The starting design is a 66-residue minibinder with three helices, set against a bacterial polyketide cyclase. All structures and binding outcomes described here come from computation, not from measurement.

Target sequence: MWTTAETATTPLPRDRVWEAVRDLHTGALTYSGADGFELHGPFAVGTELTVTPEGQESIRSTIAVLEPGRTYADVTEFGDVRLTFRYDLEDGPGDDTAGEPAGTVVRYSLTIDGPGADAVGPELGPQISADFPESLAALLAESERRAGRSRLDA

Starting design: LLSFFDSPEEFVEFLQAAFRRASGGKPAIEYLEELAKDVPPELRPAVERLAEKFRRIEERRRRREQ

Structure prediction before any mutation:
Amino acid sequence: MWTTAETATTPLPRDRVWEAVRDLHTGALTYSGADGFELHGPFAVGTELTVTPEGQESIRSTIAVLEPGRTYADVTEFGDVRLTFRYDLEDGPGDDTAGEPAGTVVRYSLTIDGPGADAVGPELGPQISADFPESLAALLAESERRAGRSRLDA
Amino acid sequence: LLSFFDSPEEFVEFLQAAFRRASGGKPAIEYLEELAKDVPPELRPAVERLAEKFRRIEERRRRREQ
């Protein structure tokens, strides 16, 4: 097994970040730099989805973990190798001295499993994770834009 | 590495899935360019096409940002 992760924070409440994660993976949310997602059934463990990276052929994946407000993961298999892309959301520490809300800590991770993982992970892992900071930042920036737009439209 | 995949085509599909975002940045492009030199000759065009696709997408992204 081989794993890599990127962590970032946002002042948004965890439920607002979760809405963006859900809406991305159900196809309701698109933004510059996002993969395209098409869900083939209910938003639930076991449902297949189609992932279309920008300018690339589509890939099939399956929801493997779904804990509303907390965790989303999907899994794809290729021969002796299995890829799991996972989001984990936690409440941030906040700033009790200034009375500031907790915000959200977001972890985006890739796990490589299967008989090939020990060969594939070290070879490709650093290259795969090179864009995780940018990908996570784009999701959080879009989440913050949505929150700001909602306040203005109220 | 190829021995862990059911076919050379599946290996290329794996590369696309692993990098979900097309560019993966300069490190991913550089890795694919070197990989193309090491794969069997019948796979080289497919790996080179993937690297070129990532390069074009990365260039488009940077133009939008700057």

The binder's first helix lies across a hydrophobic surface, with its F14 against target F78, V81, L83, V120 and L124. Just past that helix, binder R20 forms a salt bridge with target D74. The second helix presents Y31 to target E123, L124 and Q127, while the third runs past the target loop at E54 to Q56.

Problem: Binder Q16, in the first helix, grazes target Q56, E57 and I59, and loop residue G25 has no lasting contact. What does Q16->R + G25->S do?

Solution: The variant ranks better and is carried forward. R16 hydrogen-bonds to the backbone of target E57 and S58, while S25 brushes target Q127 and D131. Arginine's reach plausibly helps, though the edits are not tested separately.

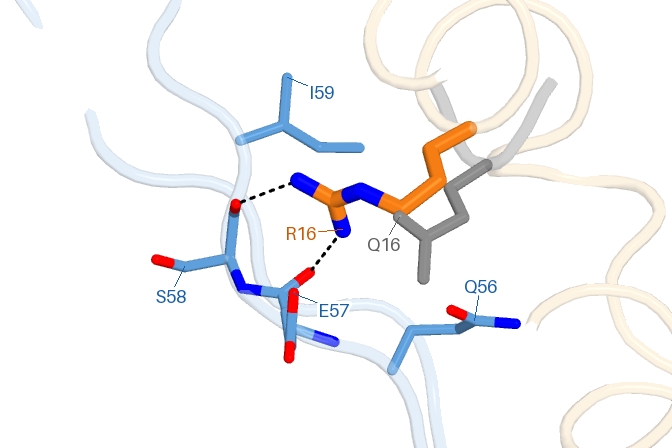
Q16->R beside target Q56, E57, S58 and I59, with the old side chain gray, the new one orange and target residues blue. Each close-up shows one of several predicted models, with close polar atoms joined by dashes; the text counts only contacts that most of the models share.

Problem: Binder F14 sits among target F78, V81, L83, V120 and L124. How does F14->W fare?

Solution: It ranks far worse than the best design so far, and no reliable binding mode emerges. The larger ring probably overfills this hydrophobic site.

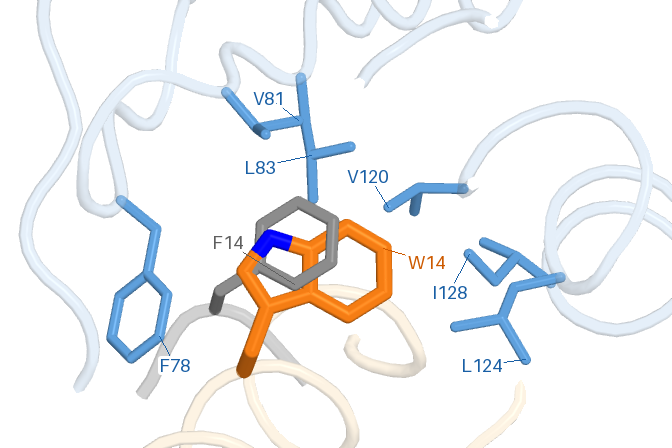
F14->W with target F78, V81, L83, V120, L124 and I128.

Problem: Binder loop residues S23 and S25 only skim the target, and K53, in the third helix, pairs with target E57. What about S23->V + S25->R + K53->Y?

Solution: This variant underperforms in silico and cannot be placed with confidence. Tyrosine cannot keep the salt bridge, but either loop edit could also be responsible.

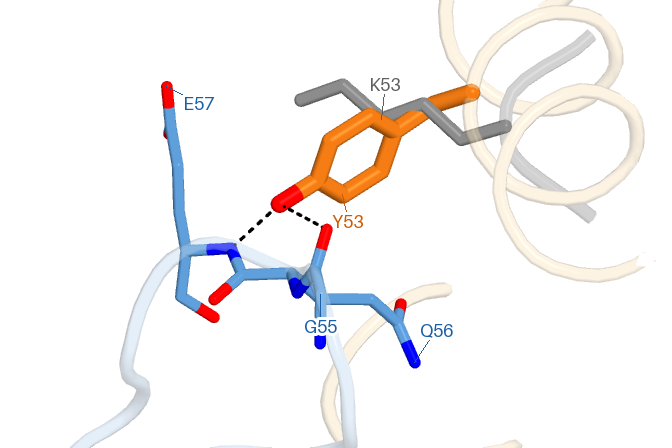
K53->Y near target G55, Q56 and E57.

Problem: Near the binder's N-terminus, F4 rests on target P115 and G116, and F5 on target F78 and V81. With S25 still at the interface edge, what follows from F4->H + F5->Y + S25->I?

Solution: Affinity is expected to fall sharply, and the model finds no dependable pose. Adding polar groups to two rings facing a greasy surface may be the cost.

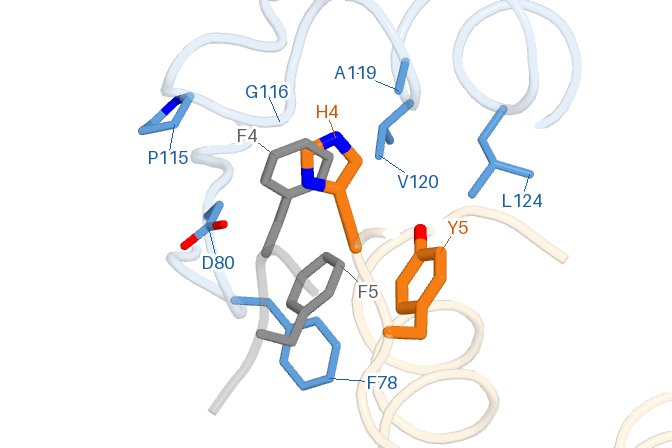
F4->H and F5->Y near target F78, P115, G116, A119 and V120.

Problem: Binder R20 pairs with target D74 and lies on target V51, I59 and F85. Binder A28 grazes target Q127, and binder E65 is near the like-charged target E134. Does R20->W + A28->K + E65->R pay off?

Solution: It ranks worse. K28 gains a salt bridge to target D131 and R65 makes no stable contact, while W20 lies against target P53 and Q56. Losing the arginine's charge pair and packing may outweigh the gain.

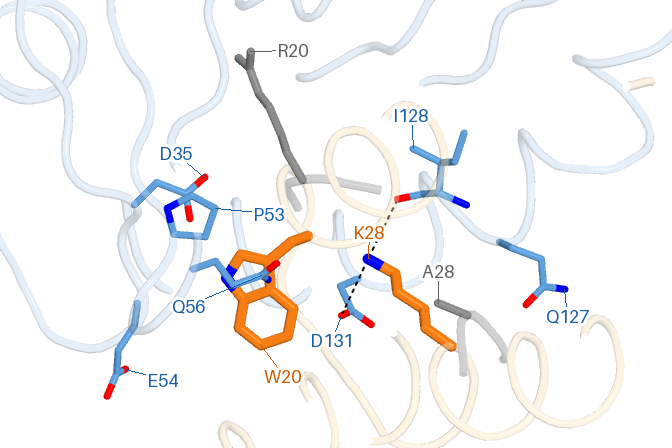
R20->W and A28->K with target D35, P53, Q56, I128 and D131.

Problem: Binder A17, in the first helix, touches target I59 and F78. What happens with A17->I?

Solution: This single edit is expected to enhance affinity, and it is kept. I17 meets the same two residues, so its larger hydrophobic side chain probably fills the space between them more fully.

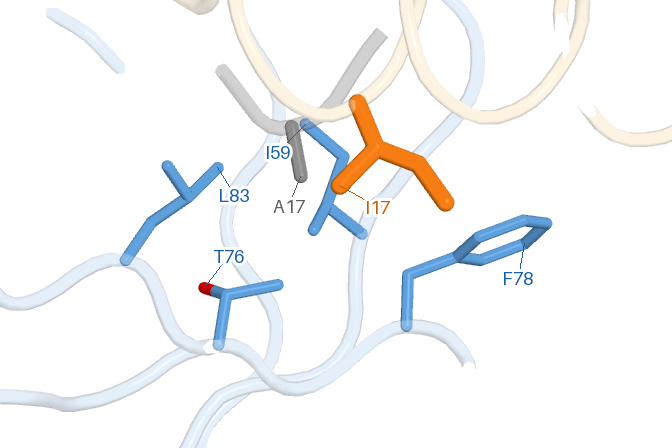
A17->I among target I59, T76, F78 and L83.

Problem: Binder E13 leans on target F78, and binder F19 on target Q127 and I128. Binder R64 bonds to target S32 and E54. How does E13->V + F19->H + R64->N compare?

Solution: It falls far behind the best design so far, with no trustworthy pose. A more polar ring at 19 and the lost charge at 64 are both possible causes.

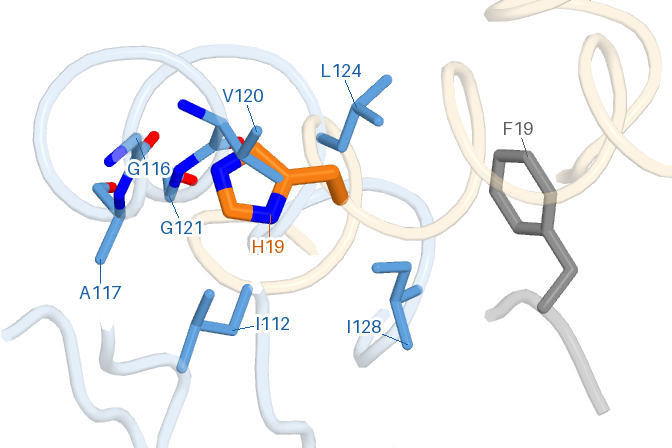
F19->H laid onto the earlier design's pose, near target V120, L124 and I128.

Problem: Binder F4 covers target G116 and A119, and F19 meets target Q127 and I128. Binder loop residue R21 hydrogen-bonds to target G33 and S135. What comes of F4->Q + F19->L + R21->P?

Solution: The variant ranks far worse. Q4 retains only target A119, L19 keeps both partners, and P21 settles on target F85 and I128. Lost aromatic packing or lost hydrogen bonds could be responsible; this variant cannot distinguish them.

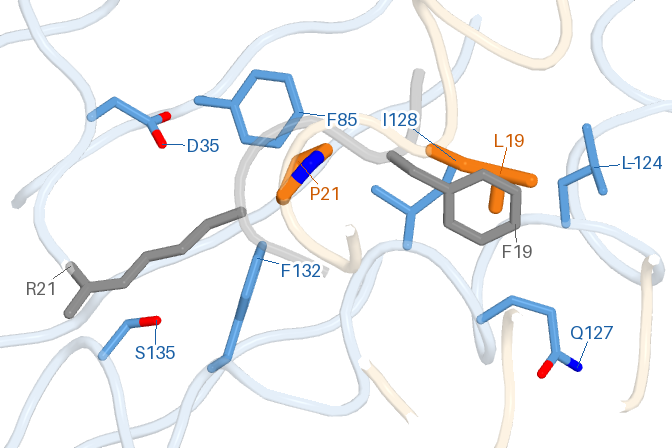
R21->P and F19->L with target D35, F85, Q127, I128, F132 and S135.

Problem: Binder S23 touches target Q56, S25 skims target Q127, A130 and D131, and R64 bonds to target S32 and E54. What does S23->V + S25->G + R64->F bring?

Solution: A large drop in affinity is predicted, and the binder's placement is uncertain. All three edits remove side-chain hydrogen-bonding groups, which may suit these polar surroundings poorly.

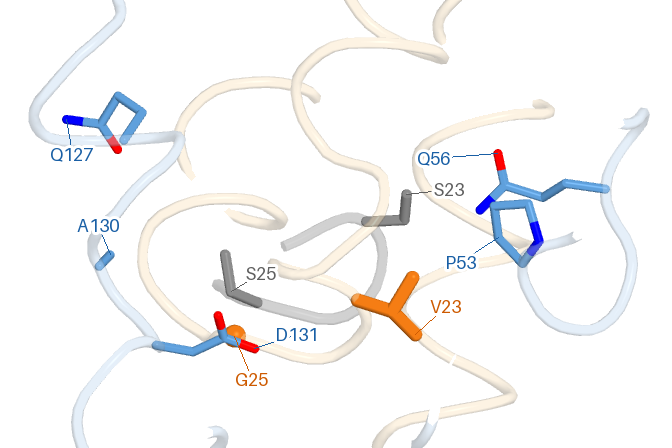
S23->V and S25->G near target P53, Q56, Q127, A130 and D131.

Problem: Binder F14 fills the hydrophobic site, Y31 hydrogen-bonds to target E123 while lying on L124 and Q127, and F54 grazes target Q56. How does F14->M + Y31->M + F54->Q do?

Solution: It underperforms by a wide margin in silico, and the binder shifts. M14 keeps only target F78 and L83, M31 only target Q127, and Q54 has no lasting partner. Flexible methionines seem poor substitutes for these rings.

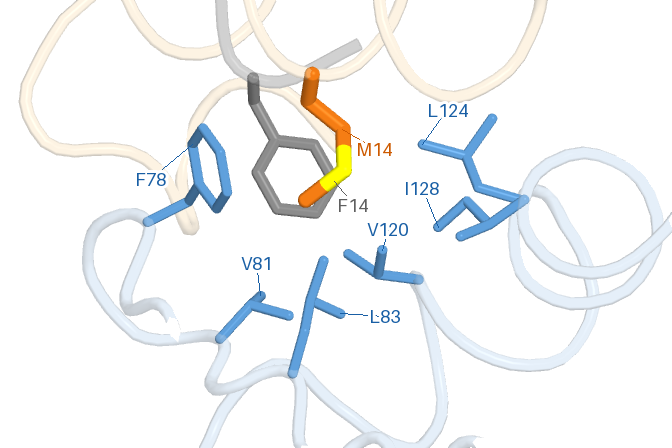
F14->M with target F78, V81, L83, V120, L124 and I128.

Problem: Binder K53 and F54 both lightly touch target Q56, and K53 also brushes target G55. What is the effect of K53->R + F54->H?

Solution: The pair is expected to reduce affinity. R53 hydrogen-bonds to the backbone of target G55 and H54 to target Q56, yet binder R16 and R20 each lose a hydrogen bond. New local bonds may come at a price elsewhere.

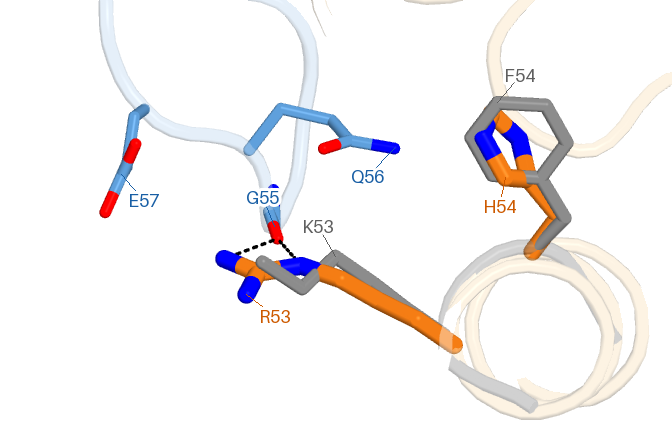
K53->R and F54->H beside target G55, Q56 and E57.

Problem: Binder S23 rests on target Q56, K53 brushes target G55 and Q56, and E58 has no regular partner. What about S23->T + K53->R + E58->Y?

Solution: This one outperforms in silico and becomes the best design so far. T23 stays on target Q56, R53 hydrogen-bonds to it, and Y58 stays off the target. A better grip on Q56 may help, though no edit can be credited alone.

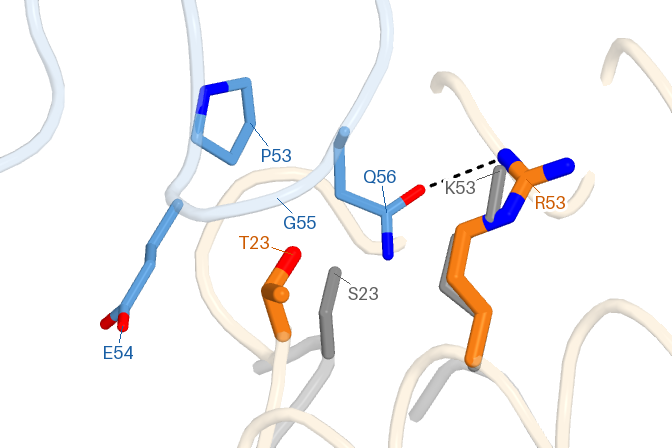
S23->T and K53->R beside target P53, E54, G55 and Q56.

Problem: Binder F5 touches target F78, L15 grazes target L124, and R53 hydrogen-bonds to target Q56. Where does F5->L + L15->F + R53->T land?

Solution: It ranks far worse. L5 keeps target F78 and F15 presses on target L124, but T53 only skims the target loop. Threonine is probably too short to keep the bond, although the other edits may contribute.

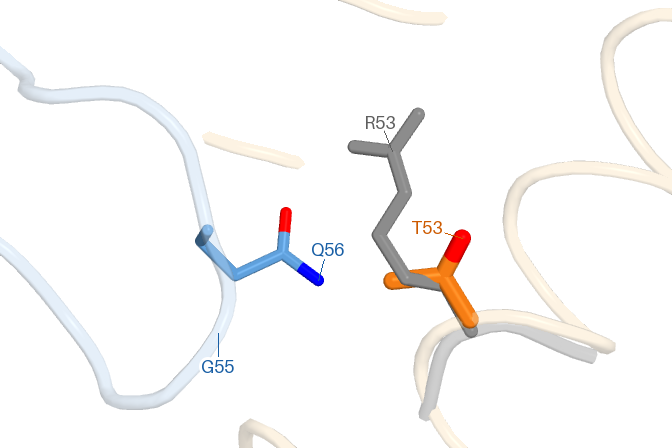
R53->T near target G55 and Q56.

Problem: Binder F19 meets target Q127 and I128, and R21 bonds to target D35 and S135 while lying on F85 and F132. Binder P27, in the second helix, touches target A130. What does F19->L + R21->P + P27->V do?

Solution: Affinity is expected to improve, and all three edits are kept. L19 holds target I128, and V27 target A130. P21 nestles against target F85, Y108 and F132, with its backbone hydrogen-bonded to target S135. Proline's compact ring seems suited to this aromatic patch. The earlier setback with L19 and P21 may therefore reflect F4->Q, though the surrounding sequence also differs.

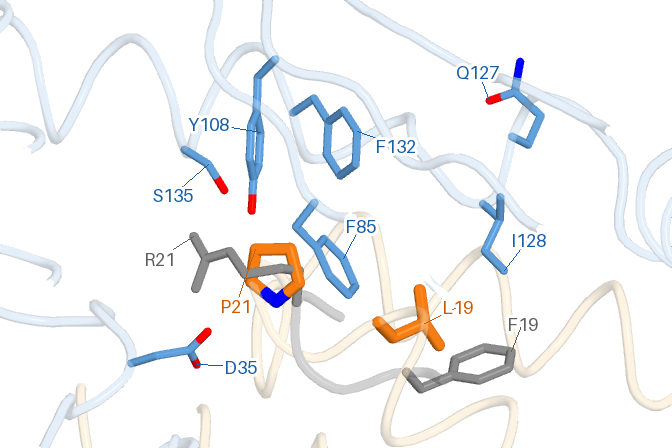
R21->P and F19->L with target F85, Y108, I128, F132 and S135.

Problem: Binder S3 and D38 have no stable contacts, while I57, in the third helix, spans target E54, G55 and Q56. How does S3->E + D38->R + I57->V fare?

Solution: It trails far behind in silico. E3 stays free and R38 pairs with target E123, but V57 reaches only target E54. That loss, with reduced packing by binder F4, F11 and F14, may outweigh the new salt bridge.

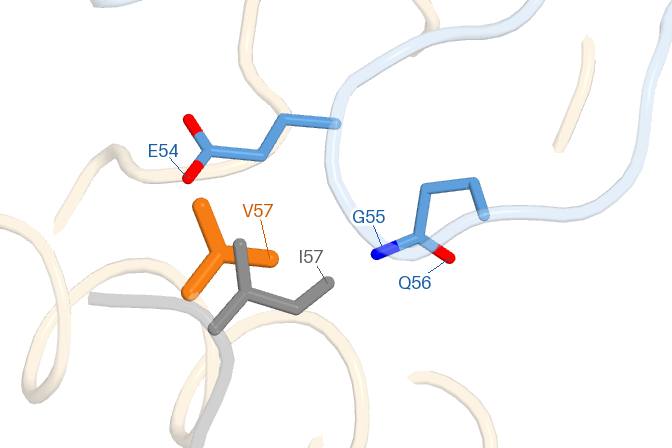
I57->V against target E54, G55 and Q56.

Problem: Binder F4 now covers target G116, A119 and V120. What does F4->Q do alone?

Solution: The edit is expected to reduce affinity. Q4 touches only target A119, and binder F11 and F14 also lose contacts. The ring likely helps seat the first helix.

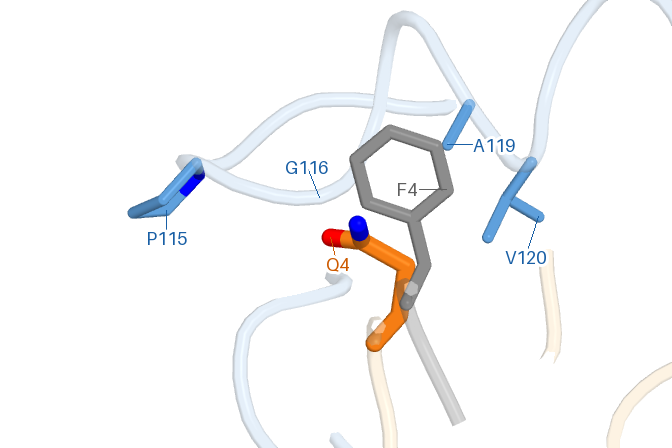
F4->Q near target P115, G116, A119 and V120.

Problem: Binder L1, at the chain's tip, leans on target E123. Does L1->M matter?

Solution: The ranking is essentially unchanged, and L1 stays. Methionine makes the same contact, suggesting that either side chain serves here.

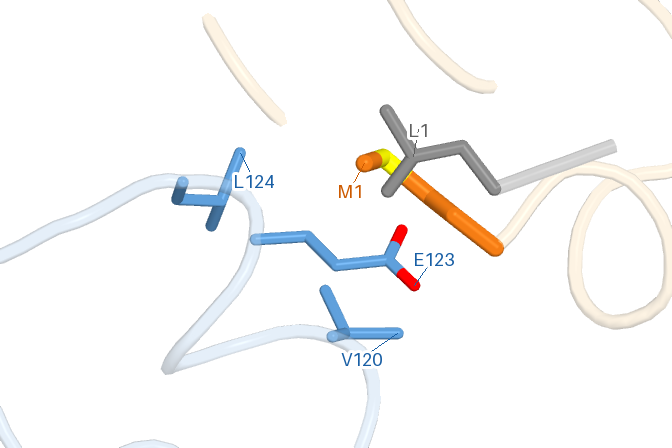
L1->M beside target V120, E123 and L124.

Problem: Binder F54 has only a glancing contact with target Q56. What happens with F54->H by itself?

Solution: It ranks far worse. H54 touches just as lightly, so direct contacts do not explain the result. Binder Y31 loses its hold on target I128 and the L124 backbone, hinting that F54 supports the binder's own fold.

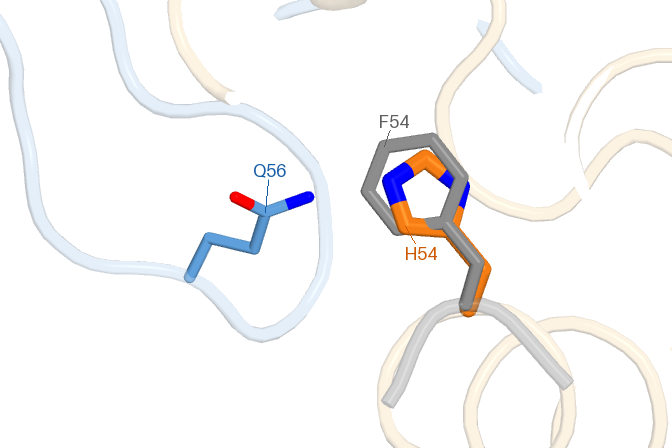
F54->H near target Q56.

Problem: In the binder's third helix, L43 stays off the target, while I57 lies along target E54, G55 and Q56. What comes of L43->A + I57->V?

Solution: A steep loss of affinity is predicted. V57 again reaches only target E54, and binder T23 and Y31 lose hydrogen bonds. The shorter side chain at 57 is a recurring suspect, but A43 could also loosen the binder's core.

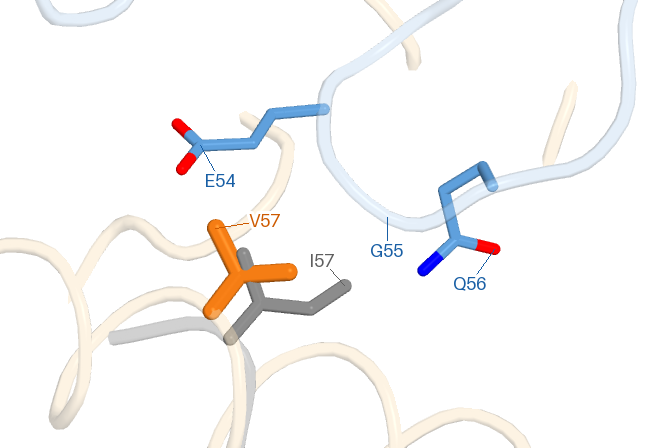
I57->V beside target E54, G55 and Q56.

The best design overall carries Q16->R + A17->I + F19->L + R21->P + S23->T + G25->S + P27->V + K53->R + E58->Y. It ranks far better than the start, and its interface is predicted with confidence.

Final design: LLSFFDSPEEFVEFLRIALRPATGSKVAIEYLEELAKDVPPELRPAVERLAERFRRIYERRRRREQ

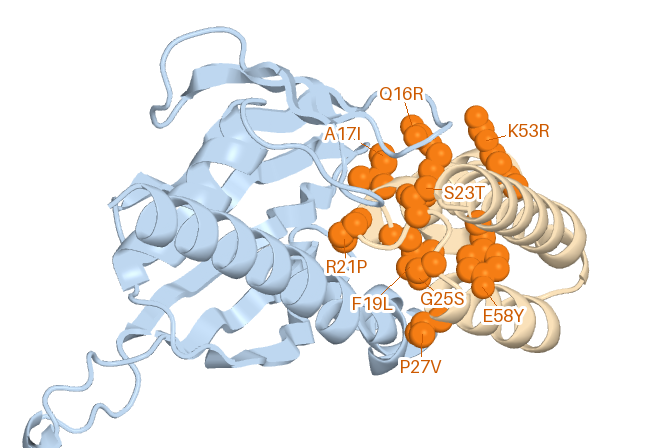
The final complex, with the target pale blue, the binder pale orange and side chains that differ from the start as orange spheres.

The predictions favor a closely fitted hydrophobic center. Binder position 14 wants phenylalanine among target F78, V81, L83, V120 and L124, and position 17 prefers isoleucine to alanine against target I59 and F78. Phenylalanines at binder 4 and 5 flank that center. The best design also sets binder P21 against target F85, Y108 and F132, and binder L19 and Y31 against target I128.

Around the rim, the models favor arginines at binder 16, 20 and 53, which reach target E57, D35 and D74, with R61 and R64 pairing with target E54. Small hydroxyl-bearing residues at binder 23 and 25 bond to target Q56 and D131, and binder I57 covers the target's E54 to Q56 loop.

The clearest edits to avoid are tryptophan at binder 14, glutamine at 4 and histidine at 54. Valine at 57 is also suspect, though it is never tested alone. In these models, an added salt bridge or hydrogen bond is no guarantee of progress when existing contacts are lost.